# Editing a minibinder against a Streptomyces superoxide dismutase family protein

The target was a superoxide dismutase family protein from Streptomyces.

Target sequence: MAGMSDKAMGDPSATPAYKMSGATVVKGTFTVLDTRPPGMDDVKGNAWLAQGPEGTTVTVSLTGLKPGHVYMAHLHAQHCSDGNGGSHFQFDKGGAAKPPNEIHLMFTADKSGMGMTTVTNSRKTGKDALAVVVHPNEAQDNRIACADFDF

Starting minibinder: GGSDEEEDRLWEEFLRLNAELSRIVLDARARGDPDSPRLRRIKRRMRRFLARYLRETGDEQLHRQMVFYVEIVLR

The two are predicted to dock like this:
């Protein structure tokens, strides 16, 4: 499947989810979480999840990040209000805690503190991937922000 | 099983090494020292890890993803 090439954790130049024709697209807006590191009160942004015949495409776009730092995002199985998104969404529950069984995104914030990336997966999440959570790459328990998808 | 647990441990090791790489890259940029010994050492550790990962798991697709991710950190 085309989405499972050498860019499974994201490509900032890929066609973003909100531009996918023929797909059903849902959106979520990031709000900061109480587990965020100090100095990250102004993080904000959006996530999009598109599903169609070719599978799932997810885009995250955030501002207020620390320039040059690396962040991860994951699809989560709970709403943001439920344990800050709870556990990662898995296509096969109880399976591998990495792609392609989970959807992971990884990206670097630019000099202005903006970060964006897009990832694809050949499988459809349905309505079971309820949220997206962002954290620093080096501090995975410091969940910065979460976005509920508006199914 | 045990193979899934080993791959999860290797994935976690990748994430730790890449986080350390990113911190060292940021430090090197802040100092204007793109040739720092710390940066050379962490790059070497990552190269050895990636080779080991491919050798031990045979997972060419995830290996390519790891390489791509390291390239993002090094940009």
């Amino acid at each position: 499947m085309a989405g499972m090439s050498d860019k499974a954790m994201g490509d900032p130049s890929a066609t973003p989810a909100y531009k996918m024709s023929g797909a059903t697209v849902v959106k979520g807006t990031f709000t900061v979480l109480d587990t965020r590191p100090p100095g990250m009160d102004d993080v904000k942004g959006n996530a999009w999840l598109a599903q169609g015949p070719e599978g799932t495409t997810v885009t995250v776009s955030l501002t207020g990040l620390k320039p040059g730092h690396v962040y991860m995002a994951h699809l989560h199985a709970q709403h943001c209000s439920d344990g800050n998104g709870g556990s990662h969404f898995q296509f096969d529950k109880g399976g591998a805690a990495k792609p392609p069984n989970e959807i992971h995104l990884m990206f670097t914030a630019d000099k202005s503190g903006m970060g964006m990336t897009t990832v694809t997966n050949s499988r459809k999440t349905g309505k079971d991937a309820l949220a997206v959570v962002v954290h620093p790459n080096e501090a995975q328990d410091n969940r910065i922000a979460c976005a509920d998808f508006d199914f | 099983g045990g193979s899934d647990e080993e791959e999860d441990r290797l994935w976690e090791e990748f994430l730790r090494l890449n986080a350390e790489l990113s911190r060292i890259v940021l430090d090197a940029r802040a100092r204007g020292d793109p040739d720092s010994p710390r940066l050379r050492r962490i790059k070497r550790r990552m190269r050895r890890f990636l080779a080991r990962y491919l050798r031990e798991t045979g997972d060419e697709q995830l290996h390519r993803q790891m390489v791509f991710y390291v390239e993002i950190v090094l940009r």

All the structures and binding effects described here were predicted by computation, and none was measured.

## Helices 1 and 3 along the target's surface

The first variant, L15Q, left computed binding about level with the starting design, which remained the reference. Leu15, on binder helix 1, had rested against target Met72, whereas the more polar glutamine only grazed Met72 and His74. Binder Arg29 gained a hydrogen bond to the backbone of target Gly68, which may have offset the lost packing.

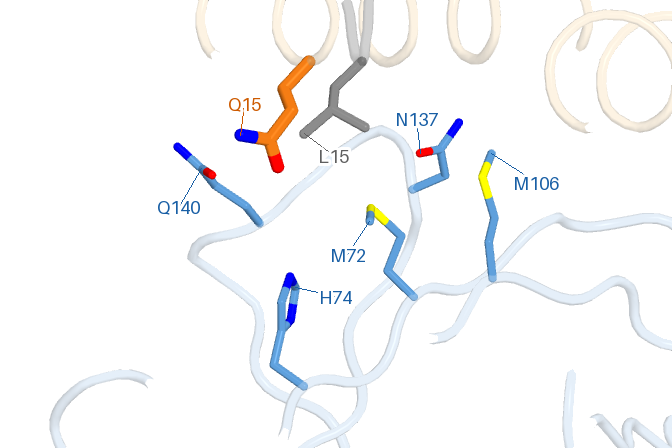
L15Q near target Met72 and His74, with the old side chain in gray, the new one in orange and target residues in blue. Throughout, dashed lines are the polar contacts of just the one model drawn; the text follows the consensus of the predictions, so the two can differ.

L26Q with Y69E was predicted to weaken binding greatly. In the reference, binder Leu26 lay against target His69, and Tyr69 on binder helix 3 covered target Met9 and Met106. The variant could not be placed reliably. A carboxylate is a poor partner for two greasy methionines, though either edit could have been responsible.

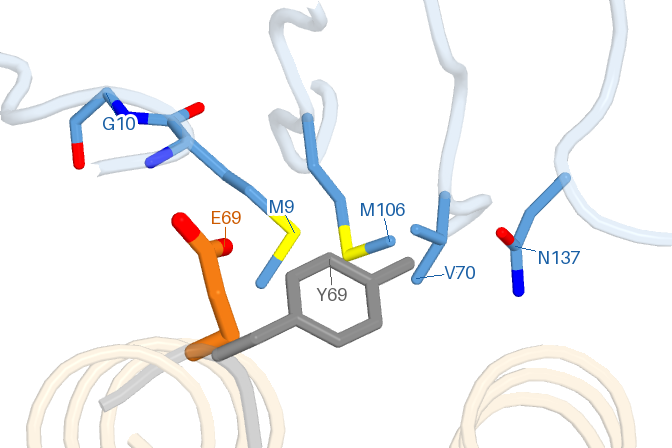
Y69E beside target Met9 and Met106.

The pair S22R and I72V underperformed badly in silico. Binder Ser22 had only brushed target Val70, as binder Ile72 had target Thr108, yet no dependable binding mode emerged. Such light contacts do not explain the loss, although arginine may have been too bulky for the space.

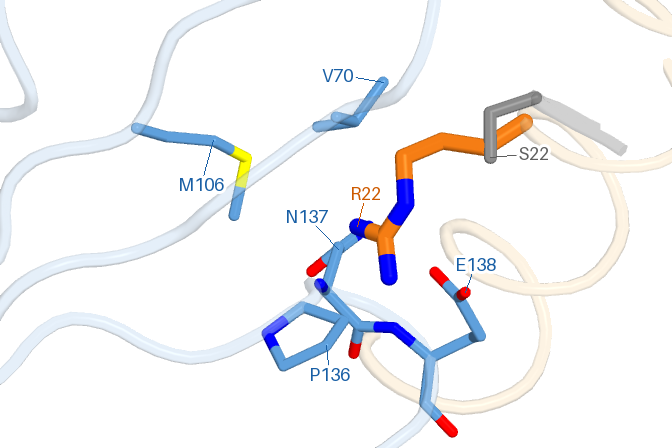
S22R, overlaid on the reference pose, near target Val70, Asn137 and Glu138.

Computed binding went down sharply with W11E and Y69V. Binder Trp11 had spanned target Met9, Lys98, Pro99 and His104, and binder Tyr69 had also touched Met9. Removing both rings probably took away too much packing surface, and the binder's position became uncertain.

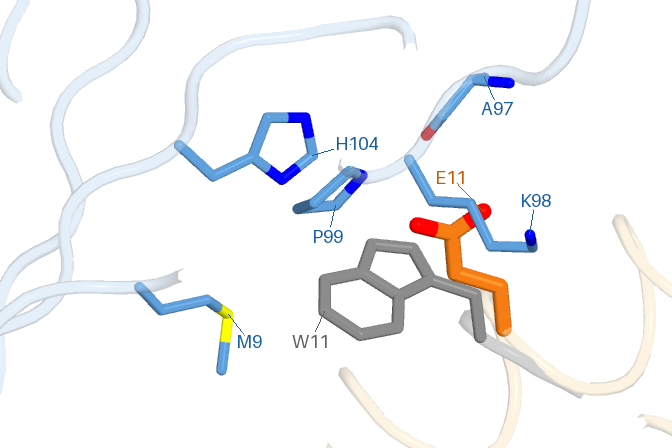
W11E, overlaid on the reference pose, among target Met9, Lys98, Pro99 and His104.

L26G alone was computed to be highly unfavorable. Glycine has no side chain to take over leucine's contact with target His69, and it also tends to loosen helices. Either effect could explain why the model found no convincing arrangement.

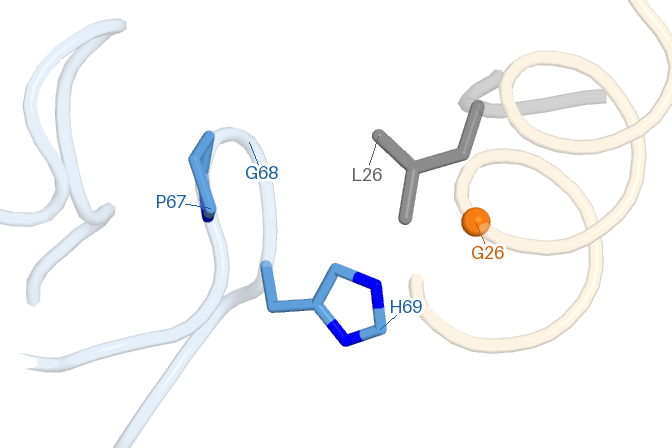
L26G next to target Gly68 and His69.

Combining L15I and L62I made little difference in silico, so the reference stayed. Binder position 15 traded its packing against target Met72 for a glancing touch on Gln140, and position 62 lost its contact with target Lys98. Neither leucine's contact therefore seemed essential.

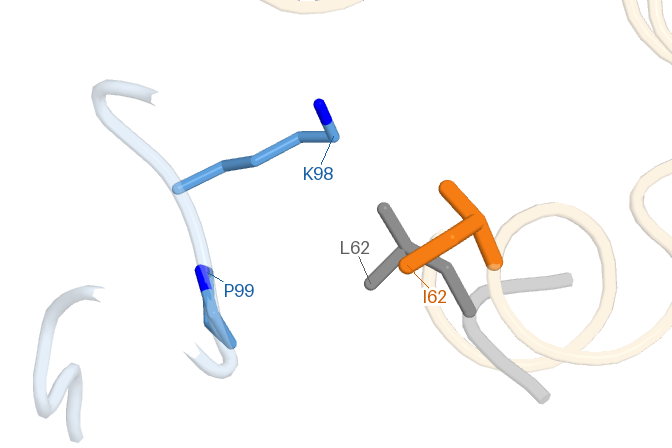
L62I near target Lys98 and Pro99.

Together, W11Q and Y69F were predicted to destabilize the complex severely, and no reliable pose was found. Phenylalanine kept a ring that could meet target Met9 and Met106, while glutamine gave up the broad face that binder Trp11 had presented to target Lys98 and Pro99. Chemistry pointed toward W11Q, but this variant alone could not separate the edits.

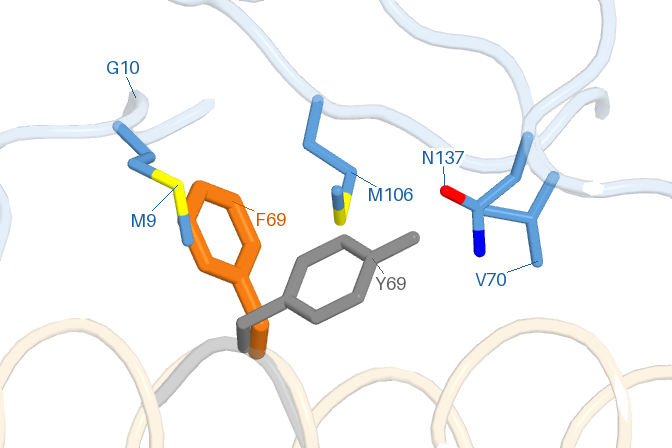
Y69F, overlaid on the reference pose, beside target Met9 and Met106.

## The target loops around Met9 and Lys98

A variant carrying L15E and L62Y outperformed the reference in silico and replaced it. Binder Tyr62 lay against target Lys7 and Lys98 and hydrogen-bonded to the backbone of Pro99. Binder Glu15 left target Met72 and just reached His104, while binder Trp11 lost its packing with target Met9. The tyrosine made the more visible new contacts, but neither edit could be credited separately.

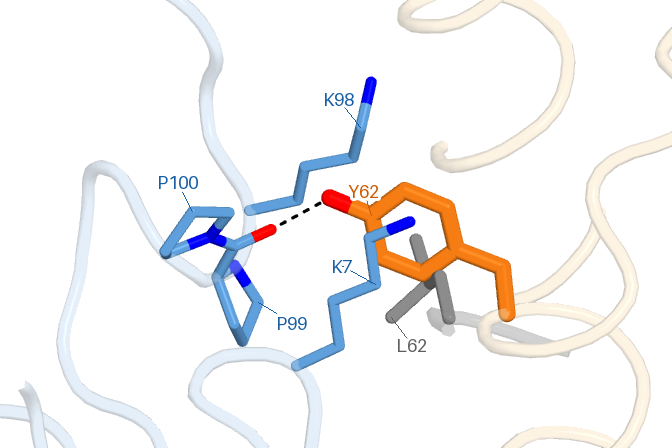
L62Y among target Lys7, Lys98 and Pro99.

Y69F, now on its own, was predicted to strengthen binding and was carried forward. In the reference, binder Tyr69 had hydrogen-bonded to the backbone of target Met9. Phenylalanine gave up that bond but stayed against Met9 and Met106. Binder Gln65 now bonded to the Met9 backbone instead, and binder Trp11 regained its contact with that methionine. A purely nonpolar ring apparently suited this patch, which also suggested that W11Q had driven the earlier loss.

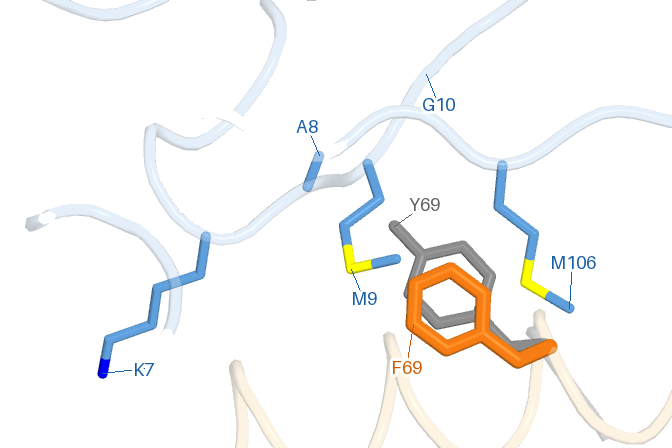
Y69F with target Ala8, Met9 and Met106.

## Contacts near target His69, Ala96 and Pro99

With L26Q and R75Q, computed binding went far down. Binder Leu26 had been nestled against target His69 and Glu138. Glutamine kept the first contact and formed a hydrogen bond to Glu138, while binder position 75 lost a faint contact with target Thr108. The new bond may not have repaid the cost of taking an amide out of water, though R75Q could also have contributed.

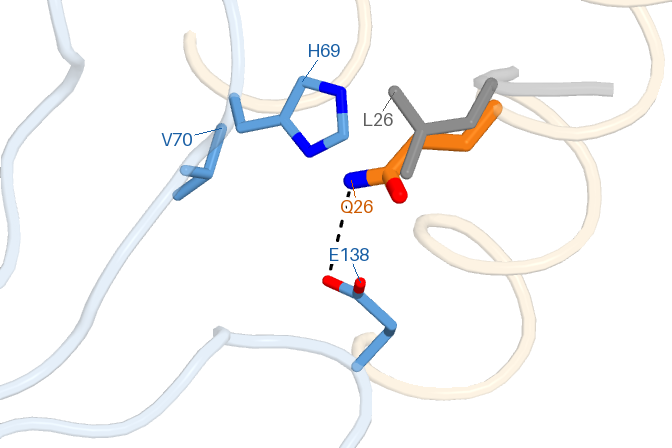
L26Q near target His69 and Glu138.

The single edit D8E was predicted to weaken binding substantially. Binder Asp8 had sat against target Ala96 and formed a salt bridge with Lys98. Glutamate carries the same charge and is only one methylene longer, yet the binder no longer docked with any certainty. Reach and geometry seemed to matter here as well as charge.

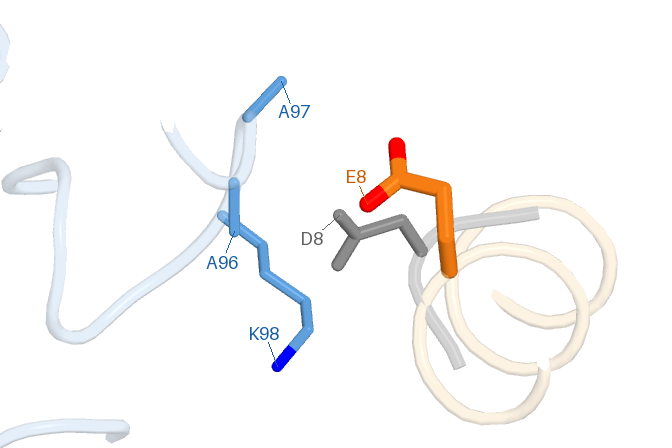
D8E beside target Ala96, Ala97 and Lys98.

Y53F together with Y62L was computed to be favorable, and this variant became the reference. Restoring binder Leu62 gave up the contact and hydrogen bond with target Pro99 but kept packing against Lys7 and Lys98. Binder Glu7 settled against target Lys98, and binder Trp11 gained packing with target His104 and a hydrogen bond to the backbone of Ala97.

Position 53, on binder helix 2, had no lasting target contact before or after, so any effect there was presumably indirect. The smaller residue at 62 may have let helix 1 seat better, but the two edits were not tested apart.

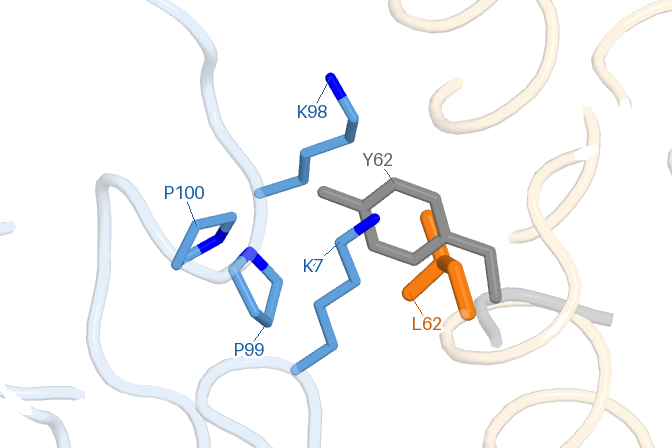
Y62L with target Lys7, Lys98 and Pro99.

## Binder positions 7, 15, 26 and 65

E7W underperformed the reference by a wide margin in silico. The tryptophan touched target Lys7 and Lys98 and hydrogen-bonded to the backbone of Pro99, but the binder shifted. Its Asp8 came away from target Ala96, and its Trp11 and Arg23 lost their bonds to the backbones of target Ala97 and Glu138, respectively. The local gains were apparently outweighed by losses along the helix.

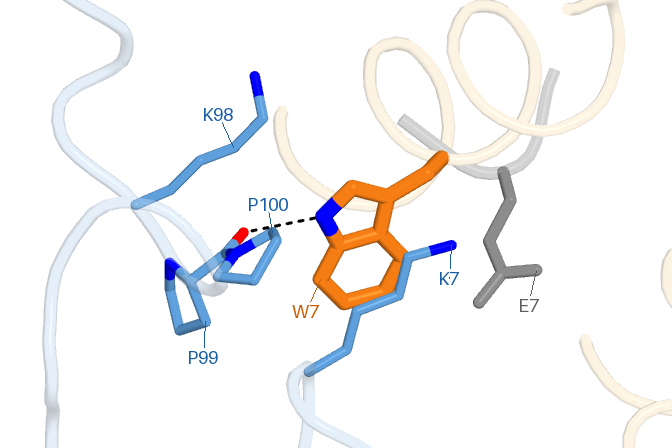
E7W near target Lys7, Lys98 and Pro99, with the old binder overlaid on the new pose.

Pairing E7A with L26Y was predicted to destabilize the complex markedly. Binder Ala7 scarcely reached target Lys98. Binder Tyr26 kept the contacts with target His69 and Glu138 and added a hydrogen bond to the Val70 backbone, and binder Ser22 gained one to target Asn137. However, binder Trp11 lost its bond to target Ala97, and binder Asp59 and Leu62 no longer lay against target Lys7. One end of the interface may have gained at the other's expense, with neither edit isolated as the cause.

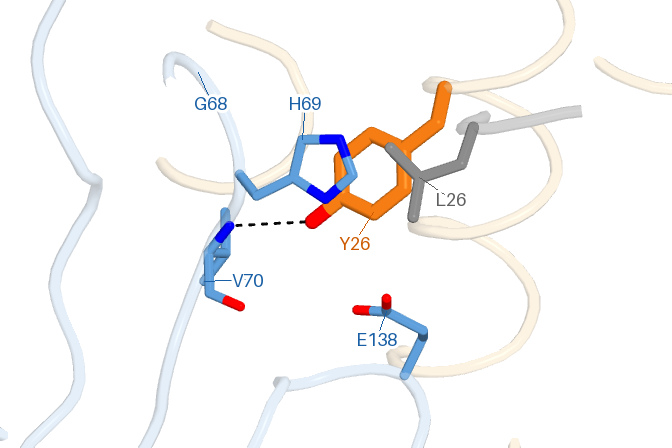
L26Y beside target His69, Val70 and Glu138.

E15D was computed to be strongly unfavorable. Binder Glu15 had only skimmed target His104 and Gln140, and aspartate touched Met72 and Gln140 just as lightly, so direct contacts explained little. Elsewhere, binder Glu7 lost its packing with target Lys98, and binder Trp11 and Arg29 lost their bonds to the backbones of target Ala97 and Gly68. Aspartate favors helices less than glutamate does and may have disturbed helix 1, which carries all three residues.

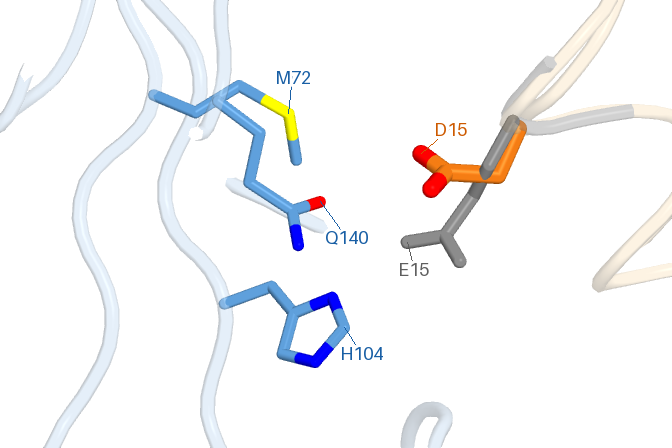
E15D near target Met72, His104 and Gln140.

When E7W was combined with L26N, computed binding went down steeply. Binder Trp7 again engaged target Lys7, Lys98 and the Pro99 backbone, while binder Asn26 lost target His69 and hardly met Glu138. The binder adopted a different pose. Since E7W had already been costly alone, the asparagine's share was unclear.

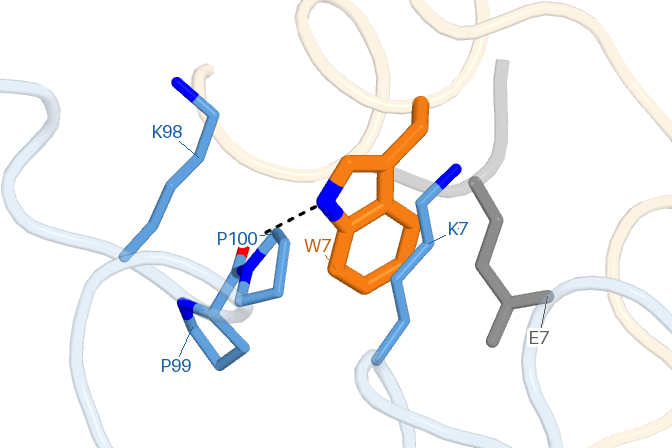
E7W beside target Lys7, Lys98 and Pro99, with the old binder superimposed on the new pose.

E15N with Q65Y was predicted to weaken binding considerably. Binder Gln65 had contacted target Lys7 and Ala8 and hydrogen-bonded to the Met9 backbone. Tyrosine leaned on Ala8 and Met9 without that bond, and binder Asn15 only grazed target Gln140. Binder Trp11 also lost its packing with target Pro99 and His104, and binder Arg29 its bond to target Gly68. Both the missing glutamine bond and asparagine's poor fit in helices were plausible causes.

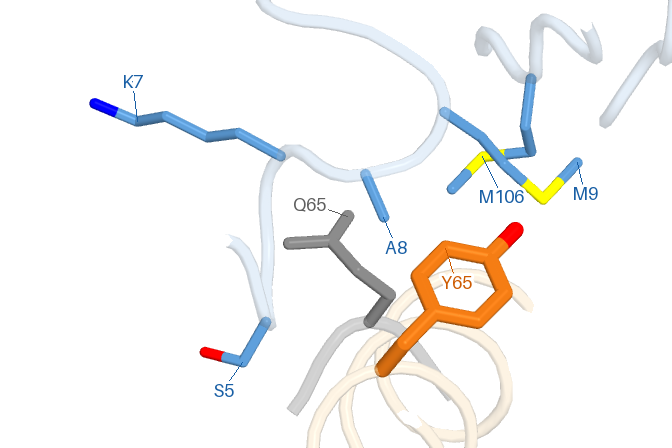
Q65Y next to target Lys7, Ala8 and Met9.

## The whole interface

The best design was the one produced by Y53F and Y62L. It differed from the start by L15E, Y53F and Y69F, far outperformed it in silico, and had a confidently predicted interface.

Final minibinder: GGSDEEEDRLWEEFERLNAELSRIVLDARARGDPDSPRLRRIKRRMRRFLARFLRETGDEQLHRQMVFFVEIVLR

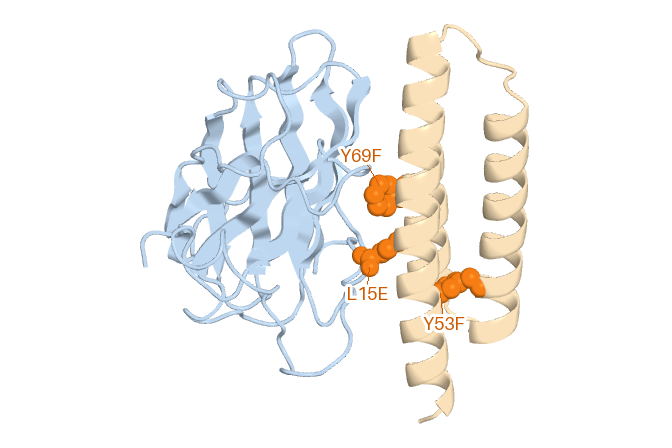
The final complex, with the target in pale blue, the binder in pale orange and side chains that differ from the start as orange spheres.

The predictions favored three nonpolar anchors on the binder. Trp11 spread a large ring over target Met9, Lys98, Pro99 and His104. Leu26 met target His69 and Glu138, and every variant that replaced it fared much worse. Phe69, preferred over tyrosine, sat among target Met9, Met72, Met106 and Asn137, with binder Phe68 and Ile72 also covering Met106.

Around these anchors, the predictions favored well-placed polar groups. Binder Asp8 and Asp59 formed salt bridges with target Lys98 and Lys7, respectively, while binder Arg23, Arg29 and Gln65 hydrogen-bonded to the target's backbone. Glutamate served best among the residues tried at binder position 7 and was retained at 15, and leucine sufficed at 62.

The modelled results argued against tryptophan at binder position 7, a longer acid at 8, aspartate at 15 and glycine at 26. Less directly, paired edits cautioned against removing the rings at 11 and 69. An extra hydrogen bond was no guarantee of better predicted binding, especially when existing contacts were lost along with it.